Q: The target is an Hcp family type VI secretion system effector from Providencia.

Target sequence: MSNIIYLKLTGERQGLISRGCGTEDSIGNKFQLNHQDEIFITQYSESTSRMQNMTHHPIDFIKMIDKSTPLLLVANSNNEKLQLELSIYKTTTNGTMEKYLVVKINEAYIINRNVRIPHSINSNDMQPEESFSIIYRDITYNHITAGTSGYSISEQNI

Starting minibinder: SELERKQRILEDILRRHMPDVPESQVTLYPNGSPIFLFPGLGIDAAERAGREIVRDFREFIRNN

This is the structural model for those sequences.
Amino acid sequence: MSNIIYLKLTGERQGLISRGCGTEDSIGNKFQLNHQDEIFITQYSESTSRMQNMTHHPIDFIKMIDKSTPLLLVANSNNEKLQLELSIYKTTTNGTMEKYLVVKINEAYIINRNVRIPHSINSNDMQPEESFSIIYRDITYNHITAGTSGYSISEQNI
Amino acid sequence: SELERKQRILEDILRRHMPDVPESQVTLYPNGSPIFLFPGLGIDAAERAGREIVRDFREFIRNN
């Protein structure tokens, strides 16, 4: 069972950073018509912890190299304020894709970014990838199928 | 306590914003961070509600 994750990414200075990222020119044969202005995310990792107070840890993403790669370098360099909307799909029993989780993240900033192109001889079957981490002011989850939503805001951005 | 006072204020603001969602909940942690549950709201409505309630809460606390 695989999950598919798409990211709509907007920067305060650059606008829609994810524009054209899901096109054939950007990611080749993995494009889909309904997600042309979204980034194909291969891994999403969000963590909060609570001892006495809530801590909102940086969120980590792994994505394909795409049209956004140079724009994310610029966003990181300029400490550009970002807004993120993630759409998470699963395969239903009849083989269609069902969106079941949406995440919105506001007032986010890239704190770490890495691009890895695997060794062209020794690891030629590995995919190039870009990773980045963000800190953020608030986050909202909506589990569509279950009909539940939650909102949380970081103390440090208030 | 001050946390209990703020919790009650935040709950009152929640009730005014969400009269049709009595199952909605909020918890205020000691550092001033609220966490909301909004049953039945979609992503944009939940985001908007959370941001507006926090805005109203912070404005009230600043003035009182």
């Amino acid at each position: 069972m695989s999950n598919i994750i798409y990211l709509k990414l907007t920067g305060e200075r650059q606008g829609l950073i994810s524009r054209g990222c899901g096109t054939e020119d950007s990611i080749g044969n993995k494009f889909q018509l309904n997600h042309q202005d979204e980034i194909f995310i291969t891994q999403y990792s969000e963590s909060t912890s609570r001892m006495q107070n809530m801590t909102h840890h940086p969120i980590d993403f792994i994505k394909m190299i795409d049209k956004s790669t140079p724009l994310l370098l610029v966003a990181n360099s300029n400490n550009e304020k970002l807004q993120l909307e993630l759409s998470i799909y699963k395969t239903t029993t009849n083989g269609t894709m069902e969106k079941y989780l949406v995440v919105k993240i506001n007032e986010a900033y890239i704190i770490n970014r890495n691009v890895r192109i695997p060794h062209s001889i020794n690891s030629n079957d590995m995919q190039p990838e870009e990773s980045f981490s963000i800190i953020y002011r608030d986050i909202t989850y909506n589990h569509i199928t279950a009909g539940t939503s939650g909102y949380s805001i970081s103390e440090q951005n208030i | 306590s001050e946390l209990e006072r703020k919790q009650r204020i935040l709950e009152d603001i929640l009730r005014r914003h969400m009269p049709d969602v009595p199952e909605s909940q909020v918890t205020l942690y000691p550092n001033g961070s609220p966490i909301f549950l909004f049953p039945g709201l979609g992503i944009d409505a939940a985001e908007r509600a959370g941001r507006e309630i926090v805005r109203d809460f912070r404005e009230f606390i600043r003035n009182n």

A: The structures and binding effects described here, however plausible, are computed predictions and not measurements.

Q: The first variant changes the binder's aspartate 44 to glutamate and glycine 50 to asparagine. Is it predicted to retain, exceed or fall short of the starting design's binding?

A: It falls far short, with no reliable placement on the target. In the binder's second helix, Asp44 forms a salt bridge with the target's Lys104, near the like-charged Glu85, while Gly50 grazes target Tyr151. Both replacements are larger, so crowding is possible.

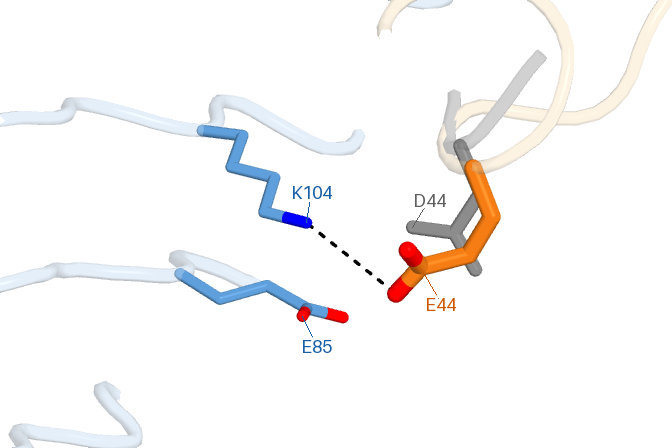
Aspartate 44 to glutamate near Glu85 and Lys104, with the old side chain gray, the new one orange and target residues blue. In every panel, a dashed line is a polar contact in that particular model; the text goes by what most predictions agree on, which may be fewer bonds.

Q: Are alanine 46 to isoleucine and glutamate 47 to histidine expected to increase affinity?

A: No, a large decrease is expected, and the binding mode is uncertain. Glu47 normally makes a salt bridge with target Lys104 and a hydrogen bond to Asn106. Histidine lacks its negative charge, and isoleucine may be bulky where Ala46 skims target Thr140, Ser149 and Tyr151.

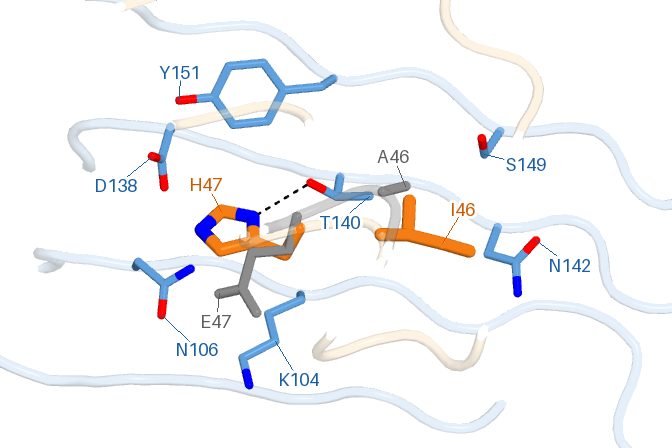
Glutamate 47 to histidine and alanine 46 to isoleucine near target Lys104, Asn106, Thr140 and Tyr151.

Q: What do isoleucine 43 to asparagine, glutamate 47 to leucine and arginine 51 to serine do to predicted affinity?

A: They lower it, leaving no dependable pose. Ile43 rests against target Val102, Lys104, Thr140, Tyr141 and Asn142, a patch that polar asparagine may suit less well. The other mutations remove the charges that pair with target Lys104 and Asp138.

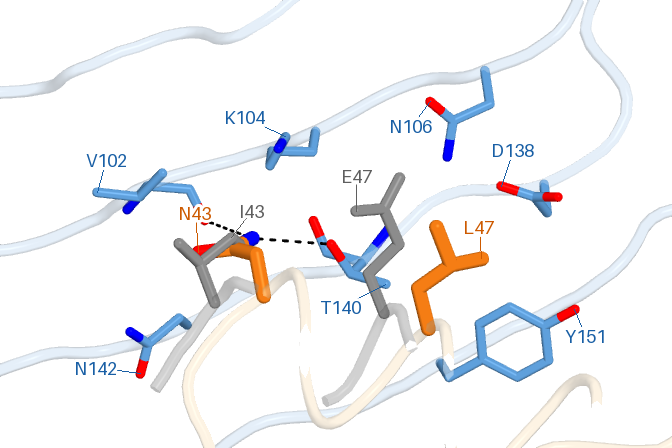
Isoleucine 43 to asparagine and glutamate 47 to leucine near target Val102, Lys104, Thr140 and Asn142.

Q: With asparagine 31 to tryptophan and arginine 51 to methionine, how does modelled binding compare?

A: It falls short, and the complex is poorly defined. Asn31, in a binder loop, touches target Asn53 and Glu155, where a large ring may be awkward. Methionine cannot keep Arg51's salt bridge to target Asp138, but neither mutation is isolated.

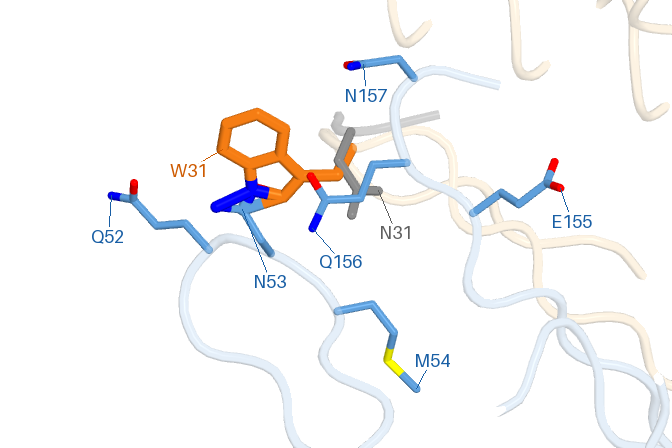
Asparagine 31 to tryptophan near target Asn53, Met54 and Glu155.

Q: Should tyrosine 29 to asparagine, asparagine 31 to aspartate, leucine 41 to methionine and valine 54 to leucine increase affinity?

A: No, a decrease is predicted, without a trustworthy structure. The binder gives up the ring lying against target Arg50 and Met54 and gains a negative charge near Glu155. Either could matter, as could the changes beside target Ser149 and Ile153.

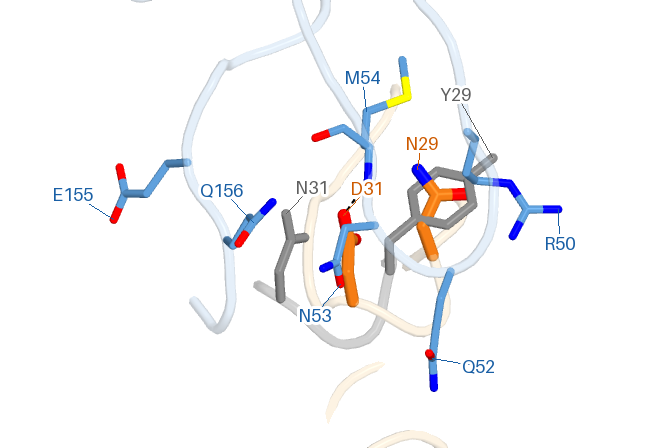
Asparagine 31 to aspartate and tyrosine 29 to asparagine near target Arg50, Asn53, Met54 and Glu155.

Q: What do isoleucine 35 to tyrosine and glutamate 47 to leucine do to computed affinity?

A: Nothing meaningful, so the starting sequence remains the working design. Leu47 trades the contacts with target Lys104, Asn106 and Thr140 for packing against Tyr151. Tyr35 keeps touching target Met54, adds Ser152 and hydrogen-bonds to Thr48, while the binder's loop gains backbone bonds to Asn157 and Ile158. Gains may offset losses, but Glu47's salt bridge appears dispensable here.

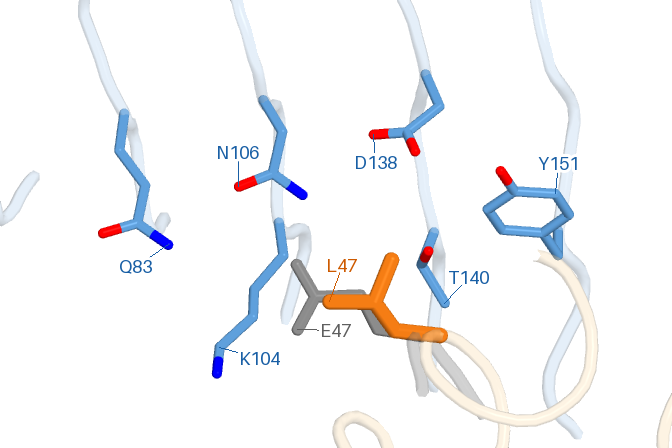
Glutamate 47 to leucine near target Lys104, Asn106, Thr140 and Tyr151.

Q: Take serine 33 to alanine, phenylalanine 38 to lysine, alanine 46 to serine and glutamate 47 to phenylalanine. Is binding predicted to hold, rise or fall?

A: It falls sharply, and no pose is convincing. Alanine lacks the hydroxyl with which Ser33 bonds to the backbone of target Glu155. Lysine puts a charge on the binder strand that pairs with target Ser149. With both helix positions changing too, the cause is unresolved.

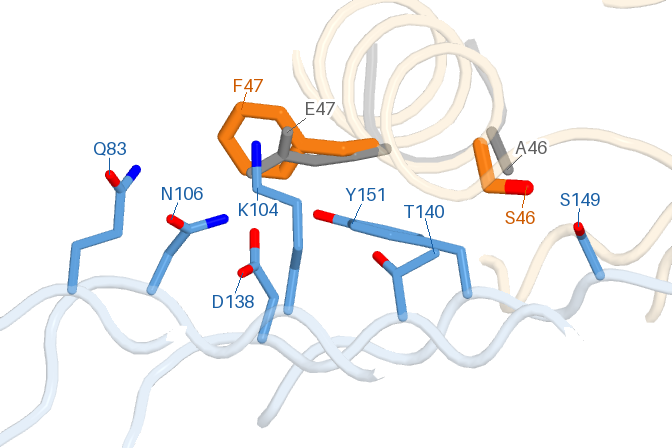
Glutamate 47 to phenylalanine and alanine 46 to serine, laid onto the earlier design's pose, near target Lys104, Thr140 and Tyr151.

Q: Are phenylalanine 36 to valine and phenylalanine 38 to histidine expected to strengthen binding?

A: No, weaker binding is expected, with the placement in doubt. These residues pair backbone to backbone with target Tyr151 and Ser149, as neighboring strands of a sheet do. The replacements can still make such bonds, so the loss may lie in side-chain packing, such as Phe36's against Tyr151.

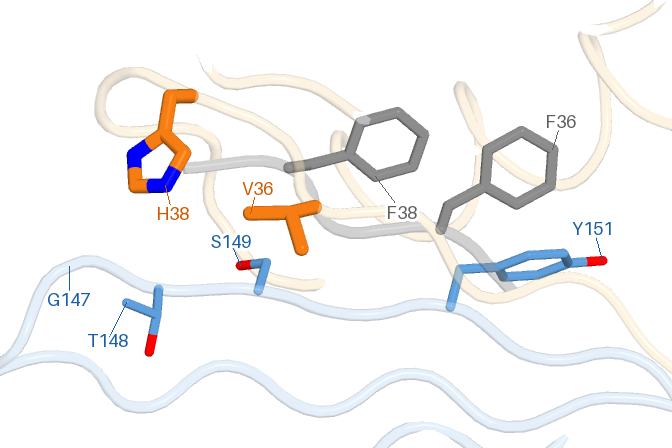
Phenylalanine 36 to valine and phenylalanine 38 to histidine, laid onto the earlier design's pose, near target Ser149 and Tyr151.

Q: What do proline 34 to methionine and arginine 51 to lysine do to predicted affinity?

A: They raise it, and this variant becomes the working design. Pro34 only leans on target Ile153, whereas Met34 also makes backbone hydrogen bonds with Ile153 and Ser152. Proline has no amide hydrogen to donate, so replacing it plausibly extends the strand pairing, though the mutations are not separated. Lys51 stays against target Tyr151 but loses the salt bridge to Asp138.

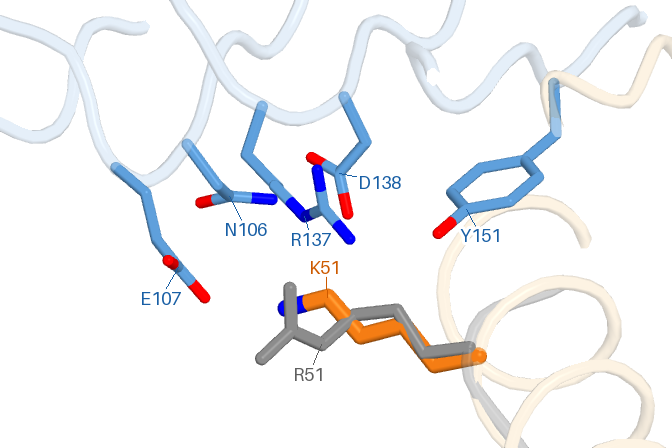
Arginine 51 to lysine near target Asp138 and Tyr151.

Q: Does a variant with tyrosine 29 to phenylalanine and glycine 50 to lysine retain, exceed or fall short of the working design's modelled binding?

A: It falls far short and cannot be placed reliably. Phenylalanine keeps a ring for target Arg50 and Met54, dropping only a hydroxyl. Lysine is the more drastic change and may not fit beside target Tyr151.

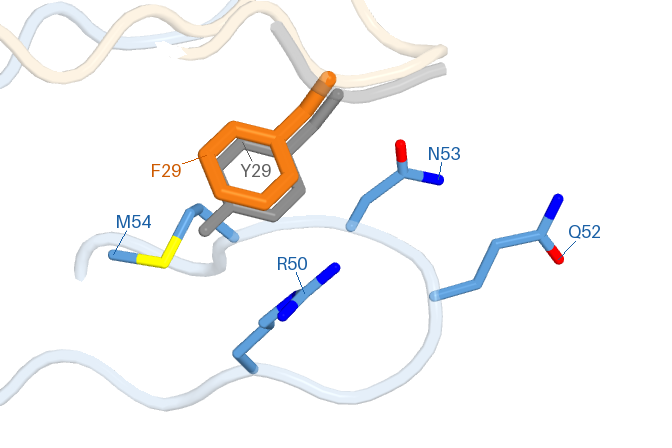
Tyrosine 29 to phenylalanine near target Arg50, Asn53 and Met54.

Q: Is an increase in affinity expected from phenylalanine 38 to glycine, proline 39 to serine, leucine 41 to arginine and glutamate 47 to tyrosine?

A: No, a decrease is expected. Gly38 and Ser39 make backbone bonds with target Ser149, but Arg41 loses the one Leu41 makes, and Phe38's packing against Tyr151 disappears. Tyr47 lies against target Lys104, Asn106 and Tyr151 without Glu47's salt bridge or hydrogen bond.

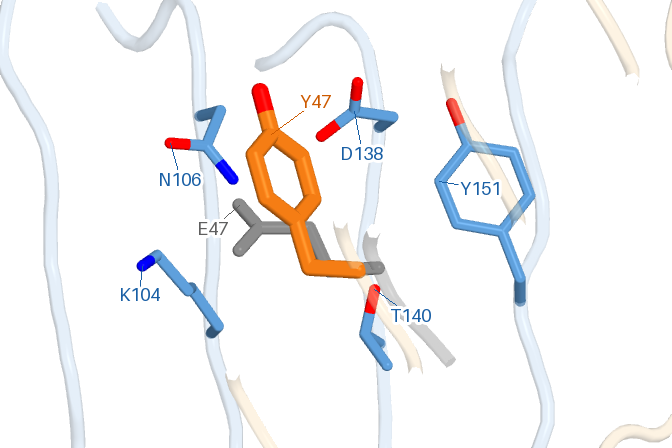
Glutamate 47 to tyrosine near target Lys104, Asn106 and Tyr151.

Q: How do leucine 10 to alanine, valine 21 to asparagine and isoleucine 35 to threonine affect computed affinity?

A: They raise it, and all three carry forward. Ile35 packs against target Met54 and Ser152, while Thr35 leaves Met54 and hydrogen-bonds to Ser152. Threonine keeps a branched shape suited to strands and offers a hydroxyl to a polar neighbor. Positions 10 and 21 make no lasting target contact, though indirect effects are possible.

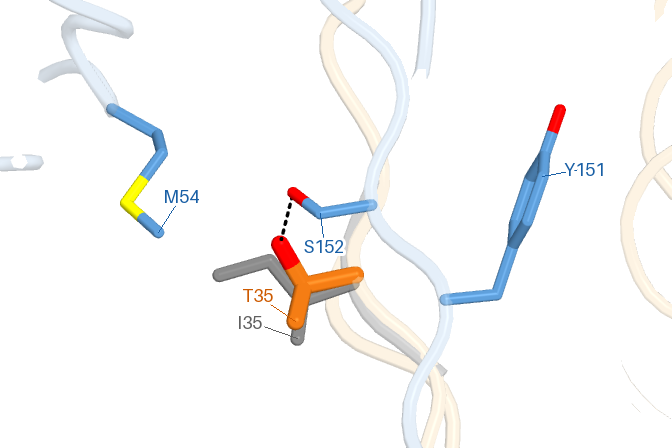
Isoleucine 35 to threonine near target Met54 and Ser152.

Q: With phenylalanine 36 to glutamine, alanine 46 to glutamine and glutamate 47 to alanine, does predicted binding match the working design's?

A: It falls well short, and no clear complex emerges. The variant removes Phe36's ring from target Tyr151, enlarges a residue close to the target surface and drops a salt bridge to Lys104. Any of these could contribute.

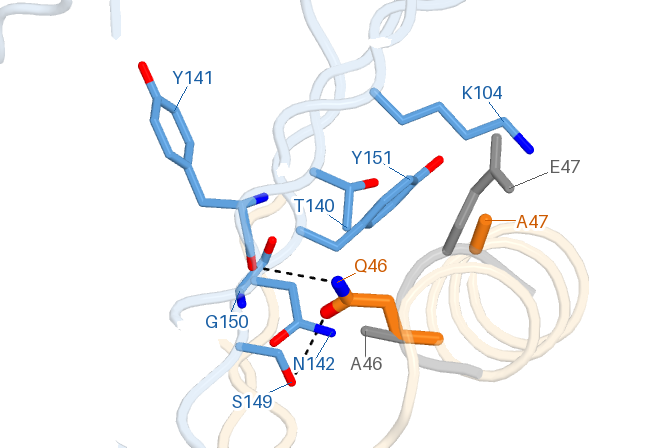
Alanine 46 to glutamine and glutamate 47 to alanine near target Lys104, Thr140, Ser149 and Tyr151.

Q: Are methionine 18 to leucine, threonine 27 to valine, serine 33 to lysine and phenylalanine 57 to tyrosine expected to increase affinity?

A: Yes, an increase is expected, giving a new working design. Ser33 rests against target Ser154, while the longer Lys33 also reaches Gln156 and hydrogen-bonds to the backbones of Met54 and Ser154. Binder Asn31 gains contact with Gln156 and a backbone bond to Asn157. Val27 just brushes target Arg50, and positions 18 and 57 have no steady contact. Lysine is a plausible contributor, but is not isolated.

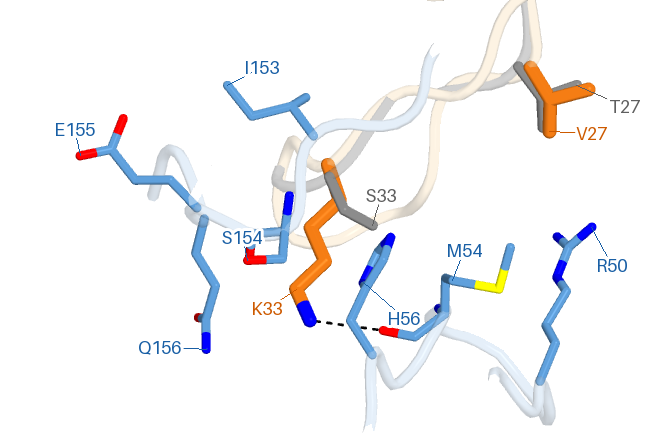
Serine 33 to lysine and threonine 27 to valine near target Arg50, Met54, Ser154 and Gln156.

Q: What do isoleucine 43 to alanine and valine 54 to leucine do to modelled affinity?

A: They lower it greatly. Ala43 still touches target Lys104 and Asn142 but loses Val102, Thr140, Tyr141 and the backbone bond to Asn142. Leu54 keeps valine's contact with target Ile153, which suggests the underfilled patch matters more. Binder Asn31 also lets go of Gln156 and Asn157.

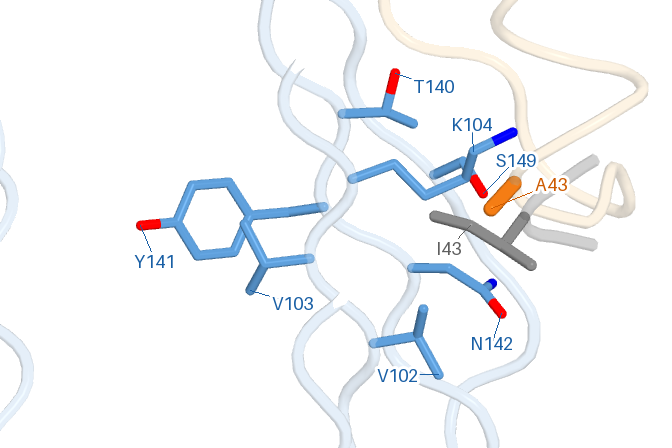
Isoleucine 43 to alanine near target Val102, Lys104, Thr140, Tyr141 and Asn142.

Q: How does predicted binding compare after phenylalanine 36 to aspartate, leucine 41 to alanine and arginine 58 to methionine?

A: It falls far short, with no credible pose. Aspartate puts a charge where a ring meets target Tyr151, and alanine shrinks a loop residue beside Ser149. Methionine cannot reproduce Arg58's salt bridge and hydrogen bond with target Glu155.

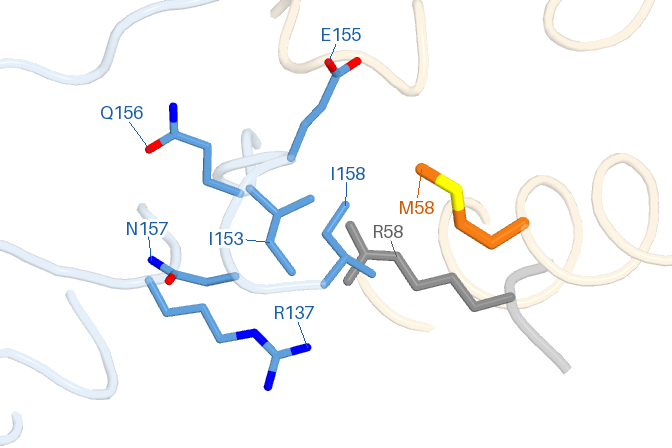
Arginine 58 to methionine near target Arg137, Glu155 and Asn157.

Q: Should valine 27 to threonine, lysine 33 to serine, threonine 35 to isoleucine and tyrosine 57 to phenylalanine increase affinity?

A: No, a large decrease is predicted from restoring these starting residues. Ser33 loses lysine's bonds to the backbones of target Met54 and Ser154, and Ile35 regains Met54 but cannot hydrogen-bond to Ser152. Binder Asn31 and Arg58 both lose target Asn157. This supports the earlier mutations as a group.

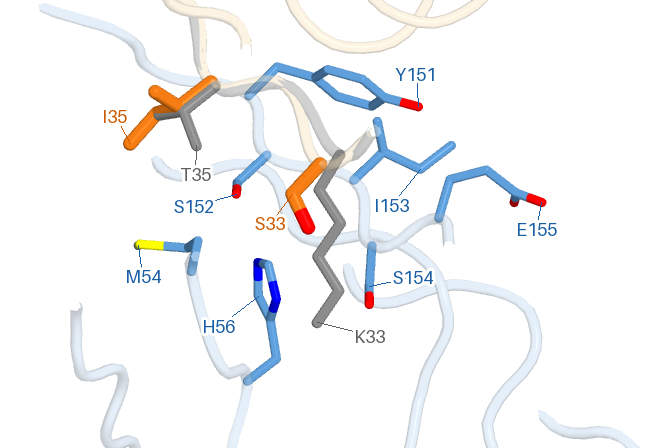
Lysine 33 to serine and threonine 35 to isoleucine near target Met54, Ser152 and Ser154.

Q: What do glycine 50 to proline and arginine 58 to lysine do to computed affinity?

A: They lower it substantially. Pro50 packs against target Tyr151, but proline tends to distort a helix. Lys58 keeps the salt bridge to target Glu155, yet loses the bond to its backbone and the contact with Asn157. Binder Asn31 again loses Gln156 and Asn157.

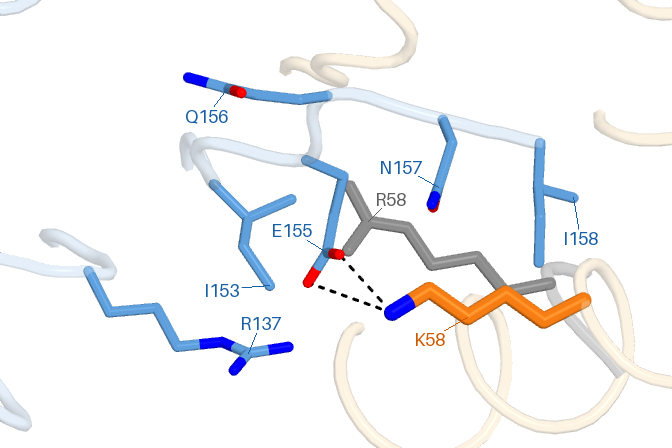
Arginine 58 to lysine near target Arg137, Glu155 and Asn157.

Q: With lysine 33 to tryptophan and arginine 58 to isoleucine, is binding predicted to hold, rise or fall?

A: It falls steeply. Trp33 spreads over target Met54, His56 and Ser152 through Ser154 but loses lysine's hydrogen bonds. Ile58 merely touches target Glu155. The binder's loop finds new backbone bonds while losing its bond to target Asn53. Broader packing apparently does not replace the polar contacts.

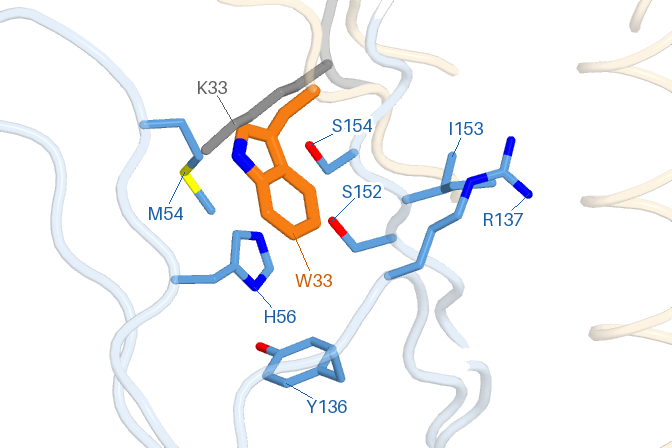
Lysine 33 to tryptophan near target Met54, His56, Ile153 and Ser154.

Q: Which design is best overall?

A: The working design that introduces Lys33, which is predicted to bind far better than the start, with a confidently modelled interface. It carries Ala10, Leu18, Asn21, Val27, Lys33, Met34, Thr35, Lys51 and Tyr57.

Final sequence: SELERKQRIAEDILRRHLPDNPESQVVLYPNGKMTFLFPGLGIDAAERAGKEIVRDYREFIRNN

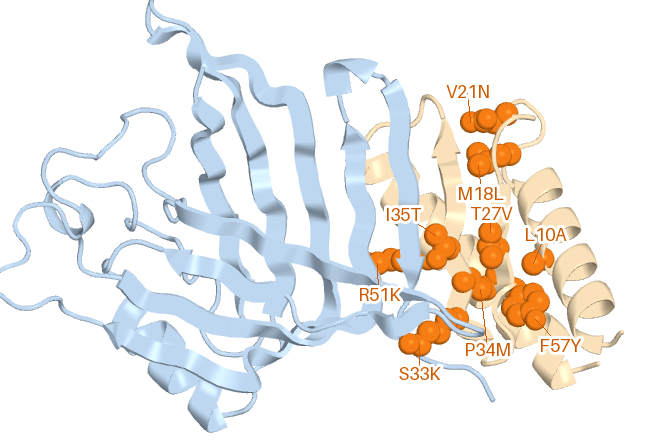
The final complex, with the target pale blue, the binder pale orange and side chains that differ from the start as orange spheres.

Q: What does this target want from a binder?

A: The predictions favor a strand paired along target Ser149 to Ile153, with a backbone amide free to bond at binder position 34 and phenylalanines at 36 and 38 against Tyr151. Alongside it, they favor lysine at 33 to reach the target's backbone, threonine at 35 for Ser152, and Tyr29 and Asn31 near target Asn53.

On the binder's helix, they favor a bulky hydrophobic residue at 43 for the patch around target Val102 and Thr140, and arginine at 58 for Glu155. Asp44 and Glu47 pair with target Lys104, although the salt bridge from 47 can be traded away, as can the one from 51 to Asp138.

They disfavor proline at 34, enlarging Ala46 or Gly50, shrinking Ile43, removing the strand's aromatic rings, and swapping the polar contacts at 33 and 58 for packing alone. Every variant combines mutations, so each single-position preference remains an inference.